The target, a CARD domain-containing protein from Patella caerulea: MPCVKGRLPDEQYNKIQSNYTELVADIKYDPMGLARSLFKYHVFDDDDLEKIKREERHDEGCKSDAAAKLLDILLNCGSLAYDNFIKALDDNKYYNALFRLEPGFKRGDKDSKTSNGPFNTPLGRGTVS

The starting design, an 86-residue minibinder: MSEEDRKIFEALKKIFEETGDAEKVADGMYEYQVDNDKVYEALYEYFVKKLKKDKNNKKLIKFLKQLLKFLPSKYADKLEKRLKKL

Modelled complex:
Amino acid sequence: MPCVKGRLPDEQYNKIQSNYTELVADIKYDPMGLARSLFKYHVFDDDDLEKIKREERHDEGCKSDAAAKLLDILLNCGSLAYDNFIKALDDNKYYNALFRLEPGFKRGDKDSKTSNGPFNTPLGRGTVS
Amino acid sequence: MSEEDRKIFEALKKIFEETGDAEKVADGMYEYQVDNDKVYEALYEYFVKKLKKDKNNKKLIKFLKQLLKFLPSKYADKLEKRLKKL
Repeated sequence: MPCVKGRLPDEQYNKIQSNYTELVADIKYDPMGLARSLFKYHVFDDDDLEKIKREERHDEGCKSDAAAKLLDILLNCGSLAYDNFIKALDDNKYYNALFRLEPGFKRGDKDSKTSNGPFNTPLGRGTVS
Repeated sequence: MSEEDRKIFEALKKIFEETGDAEKVADGMYEYQVDNDKVYEALYEYFVKKLKKDKNNKKLIKFLKQLLKFLPSKYADKLEKRLKKL
């Protein structure tokens, strides 16, 4: 199944919905670049790209509309969509959006244990809560 | 602005001054996990000041247009508005 539709798992869905307005603002300067990455990862199909392009058309005042359309489509692109969205954000250097969703994100380091930076604190990752 | 914020701002400014490359400045934002308005506000003020001193600096204008994608929208929108006035 190349493009699996279906609502994101609840945890991932809620992460995006609770940050929706901020994410739109974070990605609005190049939503088509992000959408093309998601197409490359088989998260979006041709129809999805067309819907986003329509919002971006010729009217520069529609930047936020295209970003919002992208997120609306993403919410229904199946259980693999979220991880590929995170990858696409990193590929496009949307670090504000990336850290909003995954504050402990580490790119390709061999060991995800961290040894740097003042913001590198362990998350409440414990199984107990 | 805290001492830590000042150090981060100076590091990002140095990356700009040495490279003029918006993606390398964005990589610095990732490395330092910049997430507060004080650093972004200082960067915004610094670039606006430079732009006012040299309105026809094509390298700076190109850099700033590329940087918009990597800035929080609060500062990106303000900066874009100034760039359109040129």

The site joined two stretches of the target. One ran from helical Ala25 to the loop residues Tyr29 and Asp30, and faced the binder's fourth and fifth helices. The other ran from Asn92 through Lys93, Tyr95, Asn96 and Phe99 to a loop bearing Arg107, and mainly faced the binder's second and fourth helices.

All structures and binding outcomes described here were predicted by computation, not measured. Each round edited the template, meaning the best binder so far, and was judged against it.

In the first round, glutamine in place of Phe70 yielded a binder predicted to grip far less firmly. The phenylalanine had rested against target Lys93 while its backbone hydrogen-bonded to target Asn96. The variant could not be placed reliably, suggesting that a flexible amide was a poor substitute for a flat ring beside the lysine's hydrocarbon stem.

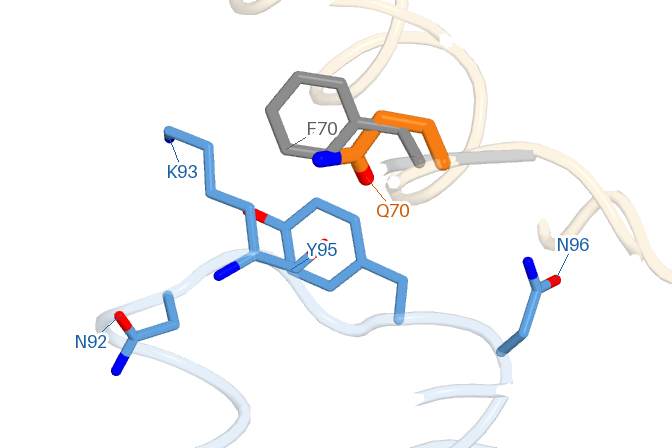
Glutamine (orange, new) in place of Phe70 (gray, old), with target Asn92, Lys93, Tyr95 and Asn96 in blue. The close-ups each come from a single predicted structure, whose polar contacts are dashed; only those that persist from model to model count as bonds in the text.

Aspartate in place of Glu80 was, in a word, better, by prediction. Glutamate had both touched and hydrogen-bonded to target Tyr29. The shorter acid kept only the touch, and the binder shifted on the target. The contacts alone did not explain the gain, but that hydrogen bond appeared dispensable. This variant became the template.

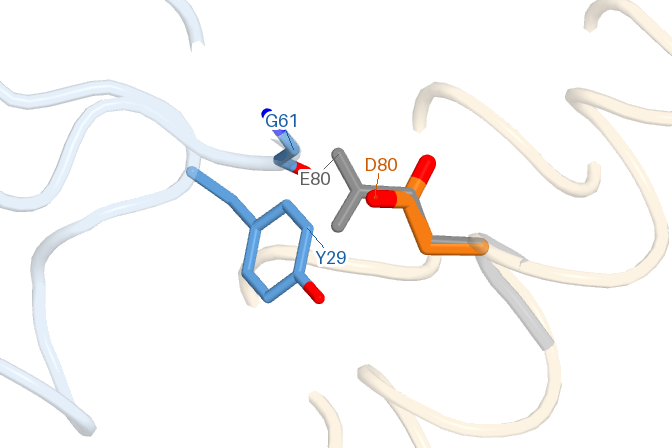
Aspartate in place of Glu80, near target Tyr29 and Gly61.

Arginine in place of Tyr30, with serine in place of Ala76, was predicted to weaken binding greatly. Binder Tyr30 had lain against target Tyr95 and Phe99, while Ala76 had met target Tyr29 through close contact and a backbone hydrogen bond. No dependable arrangement emerged. Both edits put more polar groups against aromatic surfaces, so either could have been responsible.

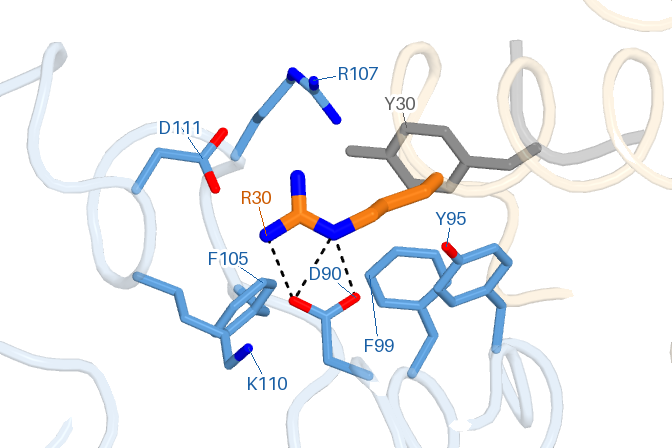
Arginine in place of Tyr30, near target Tyr95, Phe99, Phe105 and Arg107.

Glutamine in place of Glu23, with valine in place of Ala76, gave what was probably a much worse binder, with no settled position. Glu23 had touched target Lys93, and glutamine removed a complementary charge. Branched valine may also have crowded target Tyr29 where alanine had fitted. The two effects could not be separated.

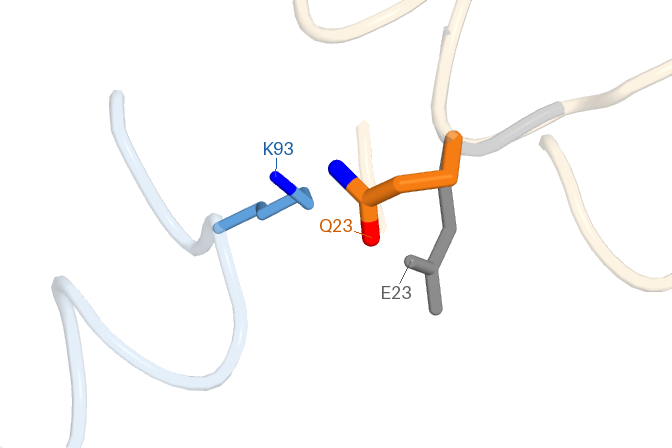
Glutamine in place of Glu23, near target Lys93.

For valine in place of Gln33 and methionine in place of Leu68, the model indicated severely impaired binding. Gln33 had no persistent partner in this template, whereas Leu68 had leaned on target Tyr29. The variant's placement was uncertain. Methionine may have supported the ring less well, or valine may have disturbed the binder's loop.

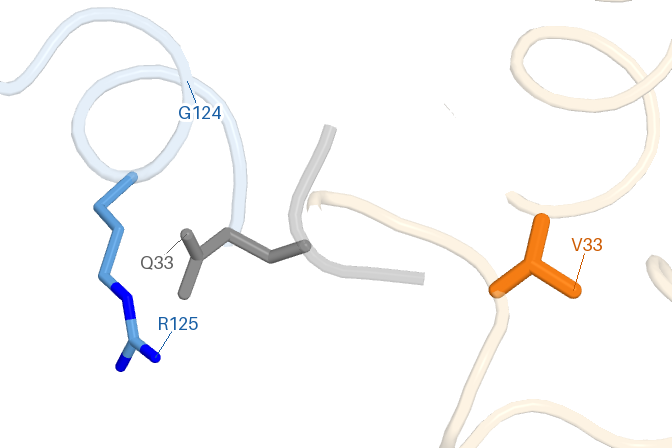
Valine in place of Gln33, near target Gly124 and Arg125.

The binder bearing lysine in place of Glu4 and glycine in place of Ser73 was predicted to outperform the template. Position 4 stayed clear of the interface. Serine had touched target Ala25, whereas glycine made a backbone hydrogen bond to target Asp26, perhaps because losing the side chain allowed a closer approach. The binder shifted: its Ala26 reached target Lys93, its Gln33 bonded to the backbone of target Phe105, and its Tyr40 regained a hydrogen bond to target Asn96. Neither edit was tested alone, and both entered the template.

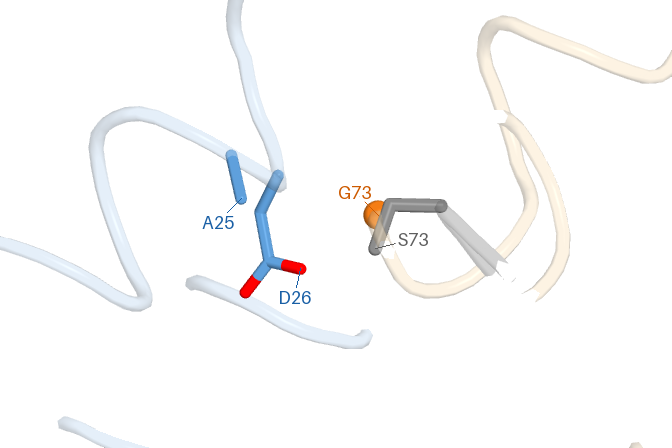
Glycine in place of Ser73, near target Ala25 and Asp26.

Proline in place of Gln33, with glutamine in place of Pro72, produced a far looser predicted grip and no trustworthy complex. Gln33 had by now been touching target Phe99 as well as bonding to target Phe105, and Pro72 had sat against target Asn96. Proline could not donate that hydrogen bond, while glutamine gave up a rigid ring just ahead of the binder's fifth helix. Either change might have been costly.

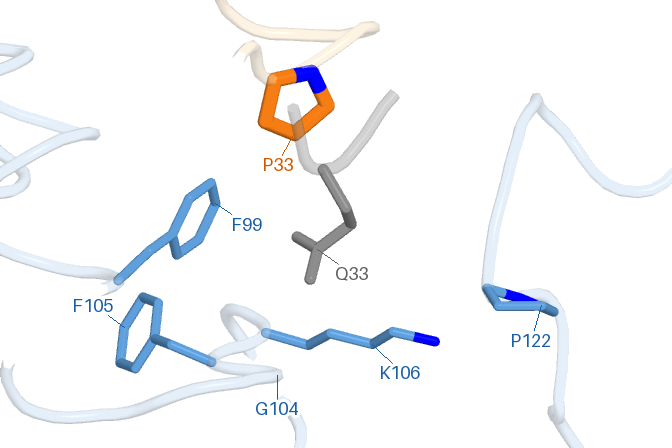
Proline in place of Gln33, near target Phe99, Gly104, Phe105 and Lys106.

The computed verdict on lysine in place of Glu23, with phenylalanine in place of Tyr40, was much worse. The first edit set a positive charge beside target Lys93, and the second removed the hydroxyl suited to bonding with target Asn96. The binder found no convincing position, possibly for both reasons.

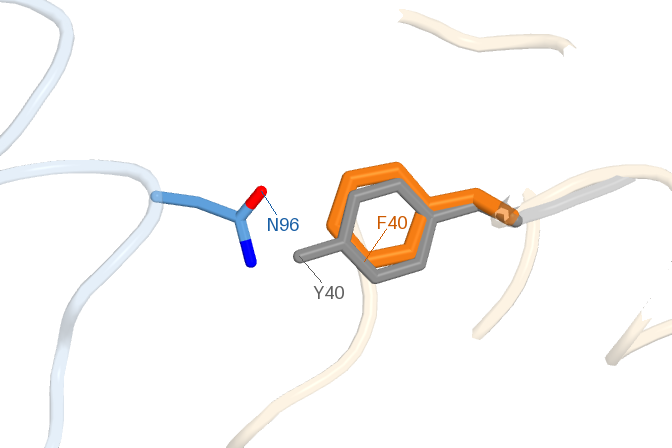
Phenylalanine in place of Tyr40, near target Asn96.

Arginine in place of Tyr32 was predicted to weaken binding sharply. Neither residue held a lasting contact with the target, but neighbors changed. Binder Asp27 gained a hydrogen bond to target Tyr95, while binder Ala26 lost target Lys93, and binder Tyr30 and Gln33 both lost target Phe105. Tyr32 may therefore have helped position the second helix and the loop after it.

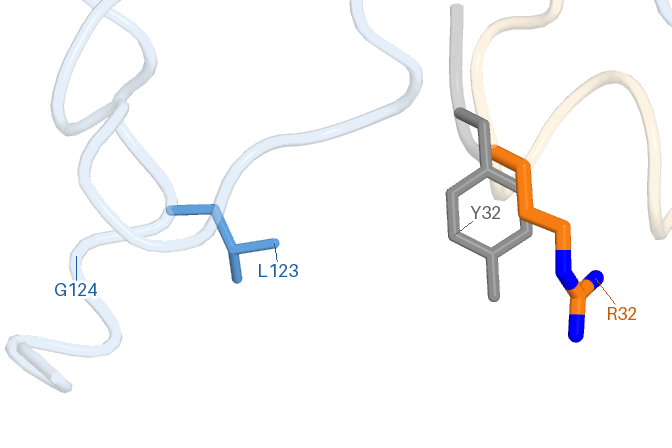
Arginine in place of Tyr32, near target Leu123 and Gly124.

Glutamate in place of Tyr40 probably made a far poorer binder. Tyrosine had both rested on target Asn96 and hydrogen-bonded to it, and without it the docking became unreliable. Glutamate can accept hydrogen bonds too, so the ring's reach and surface, or its lack of charge, seemed to matter.

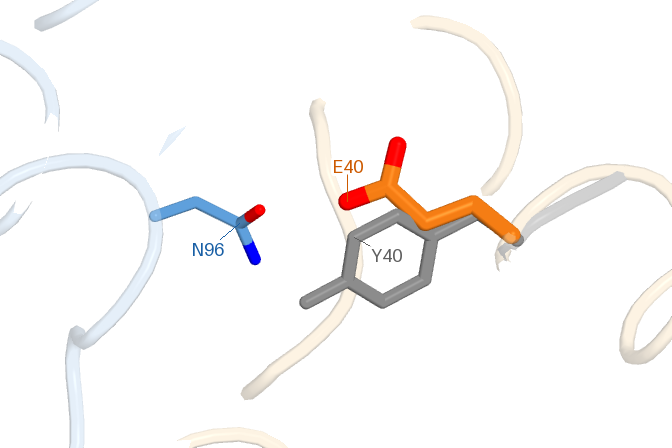
Glutamate in place of Tyr40, near target Asn96.

For threonine in place of Asp35 and histidine in place of Phe70, the model indicated improved binding. Aspartate had made no regular contact, whereas threonine, uncharged and carrying a methyl group, settled against target Phe99. Histidine preserved the contact with target Lys93 and the backbone bond to target Asn96, and its polar ring added a hydrogen bond to the Lys93 backbone. The credit could not be divided, and the pair passed into the template.

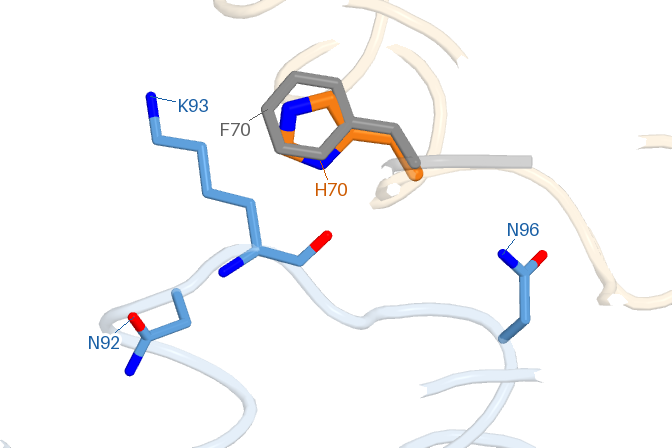
Histidine in place of Phe70, near target Asn92, Lys93 and Asn96.

The binder bearing aspartate in place of Glu23 and alanine in place of Pro72 fell far below the template in the prediction, with no clear docking. Glu23 had been forming a salt bridge with target Lys93, which the shorter acid may have struggled to reach. Alanine also offered target Asn96 less surface than proline had.

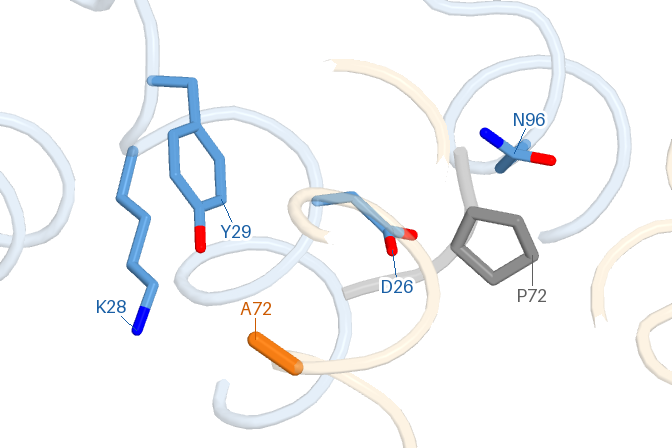
Alanine in place of Pro72, near target Asp26, Lys28, Tyr29 and Asn96.

Proline in place of Lys55, again with alanine in place of Pro72, yielded a much weaker expected grip and an unresolved placement. Lys55 had lain in a loop off the interface. Suspicion thus fell on losing the Pro72 contact with target Asn96, although a new proline could have distorted that loop.

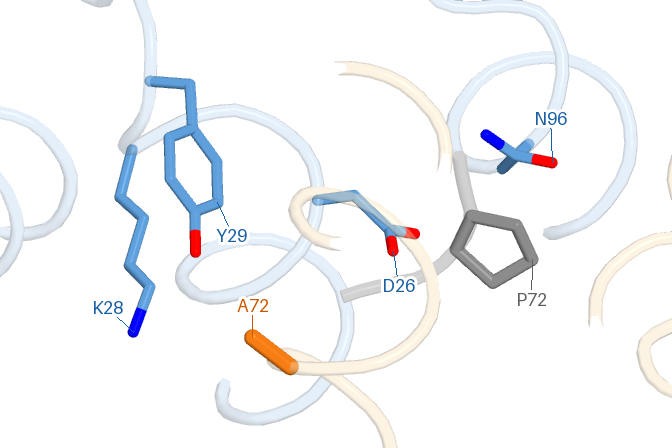
Alanine in place of Pro72, beside target Asp26, Lys28, Tyr29 and Asn96.

Asparagine in place of Lys49, with alanine in place of Pro72, was summed up by the prediction as far worse. Lys49, in the third helix, had not engaged the target, yet the complex was again ill-defined. The same result with different companion edits strongly implicated the loss of Pro72, though that edit was never isolated.

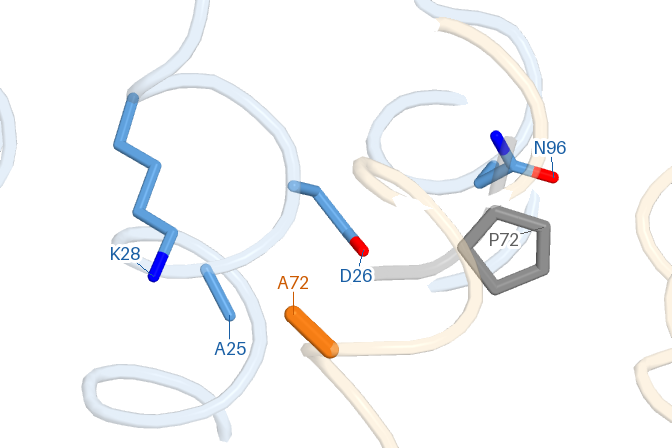
Alanine in place of Pro72, near target Ala25, Asp26, Lys28 and Asn96.

Arginine in place of Lys81 was predicted to leave binding about unchanged. Neither side chain engaged the target and the charge was conserved, which plausibly explained the indifference. The template kept lysine.

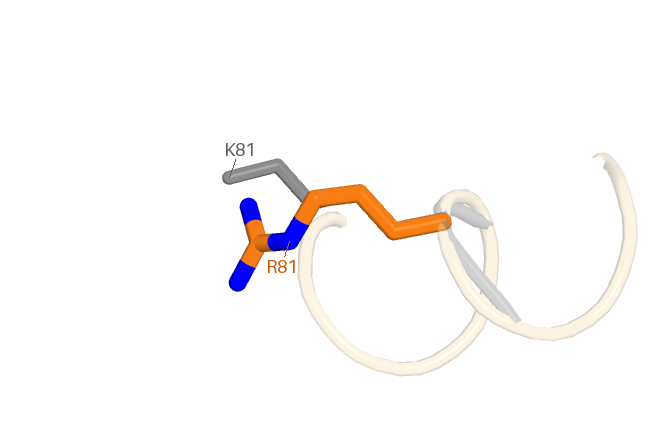
Arginine in place of Lys81, with no target residue close enough to be drawn.

Isoleucine in place of His70 gave what was probably a much worse binder. It only grazed target Lys93, and the hydrogen bonds to target Lys93 and Asn96 were gone. Binder Glu23 slipped from a salt bridge to simple contact with that lysine, although binder Ala26 gained target Tyr95. Since glutamine had also fared badly here, a flat ring seemed more important than polarity or hydrophobicity alone.

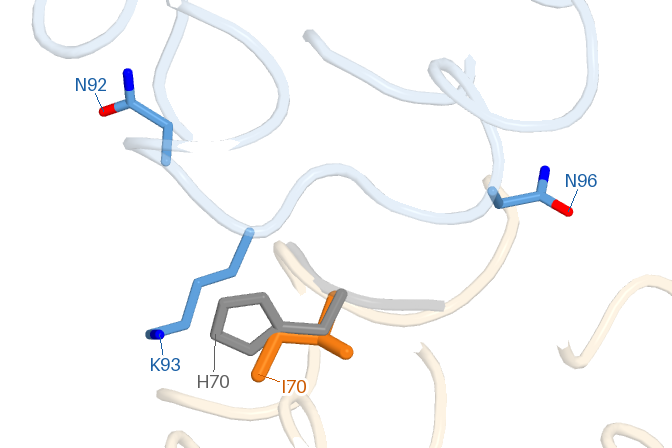
Isoleucine in place of His70, near target Asn92, Lys93 and Asn96.

The best design carried Lys4, Thr35, His70, Gly73 and Asp80. It was predicted to bind far better than the starting design, through a confidently modelled interface.

Its sequence: MSEKDRKIFEALKKIFEETGDAEKVADGMYEYQVTNDKVYEALYEYFVKKLKKDKNNKKLIKFLKQLLKHLPGKYADKLDKRLKKL

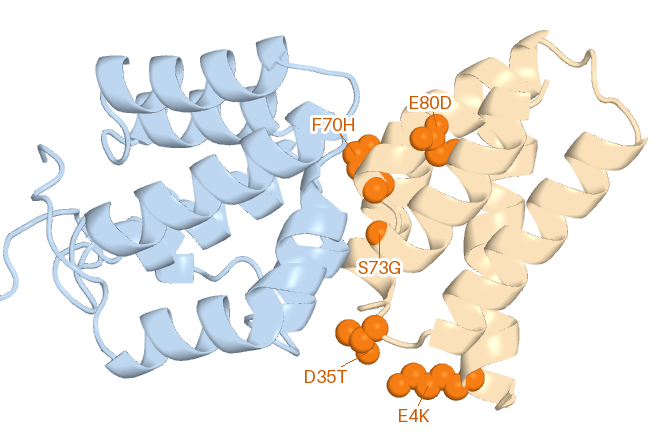
The final complex, with the target in pale blue, the binder in pale orange and side chains differing from the start as orange spheres.

The predictions favored a binder that surrounded target Lys93 with the acids Glu23 and Asp27, a small Ala26 and an aromatic ring at position 70, histidine in the best design. Target Asn96 was served by the backbone of that residue, a rigid Pro72 and the ring and hydroxyl of Tyr40. Binder Tyr30 spread across target Tyr95, Phe99 and the Phe105 to Arg107 loop, flanked by the uncharged polar residues Gln33 and Thr35.

Across the site, target Tyr29 was held by nonpolar Leu68 and Ala76 and by Asp77 and Asp80, with the shorter acid preferred at position 80. Binder Gly73 bonded through its backbone to target Asp26, while binder Asp77 and Lys69 paired with the opposite charges of target Lys28 and Asp30.

The clearest things to avoid, by prediction, were glutamine or isoleucine at position 70, glutamate at 40 and arginine at 32, even though that position lay outside the contacts. Replacing Pro72 was consistently unfavorable, as was changing Glu23 or Ala76, but those warnings rested on paired edits.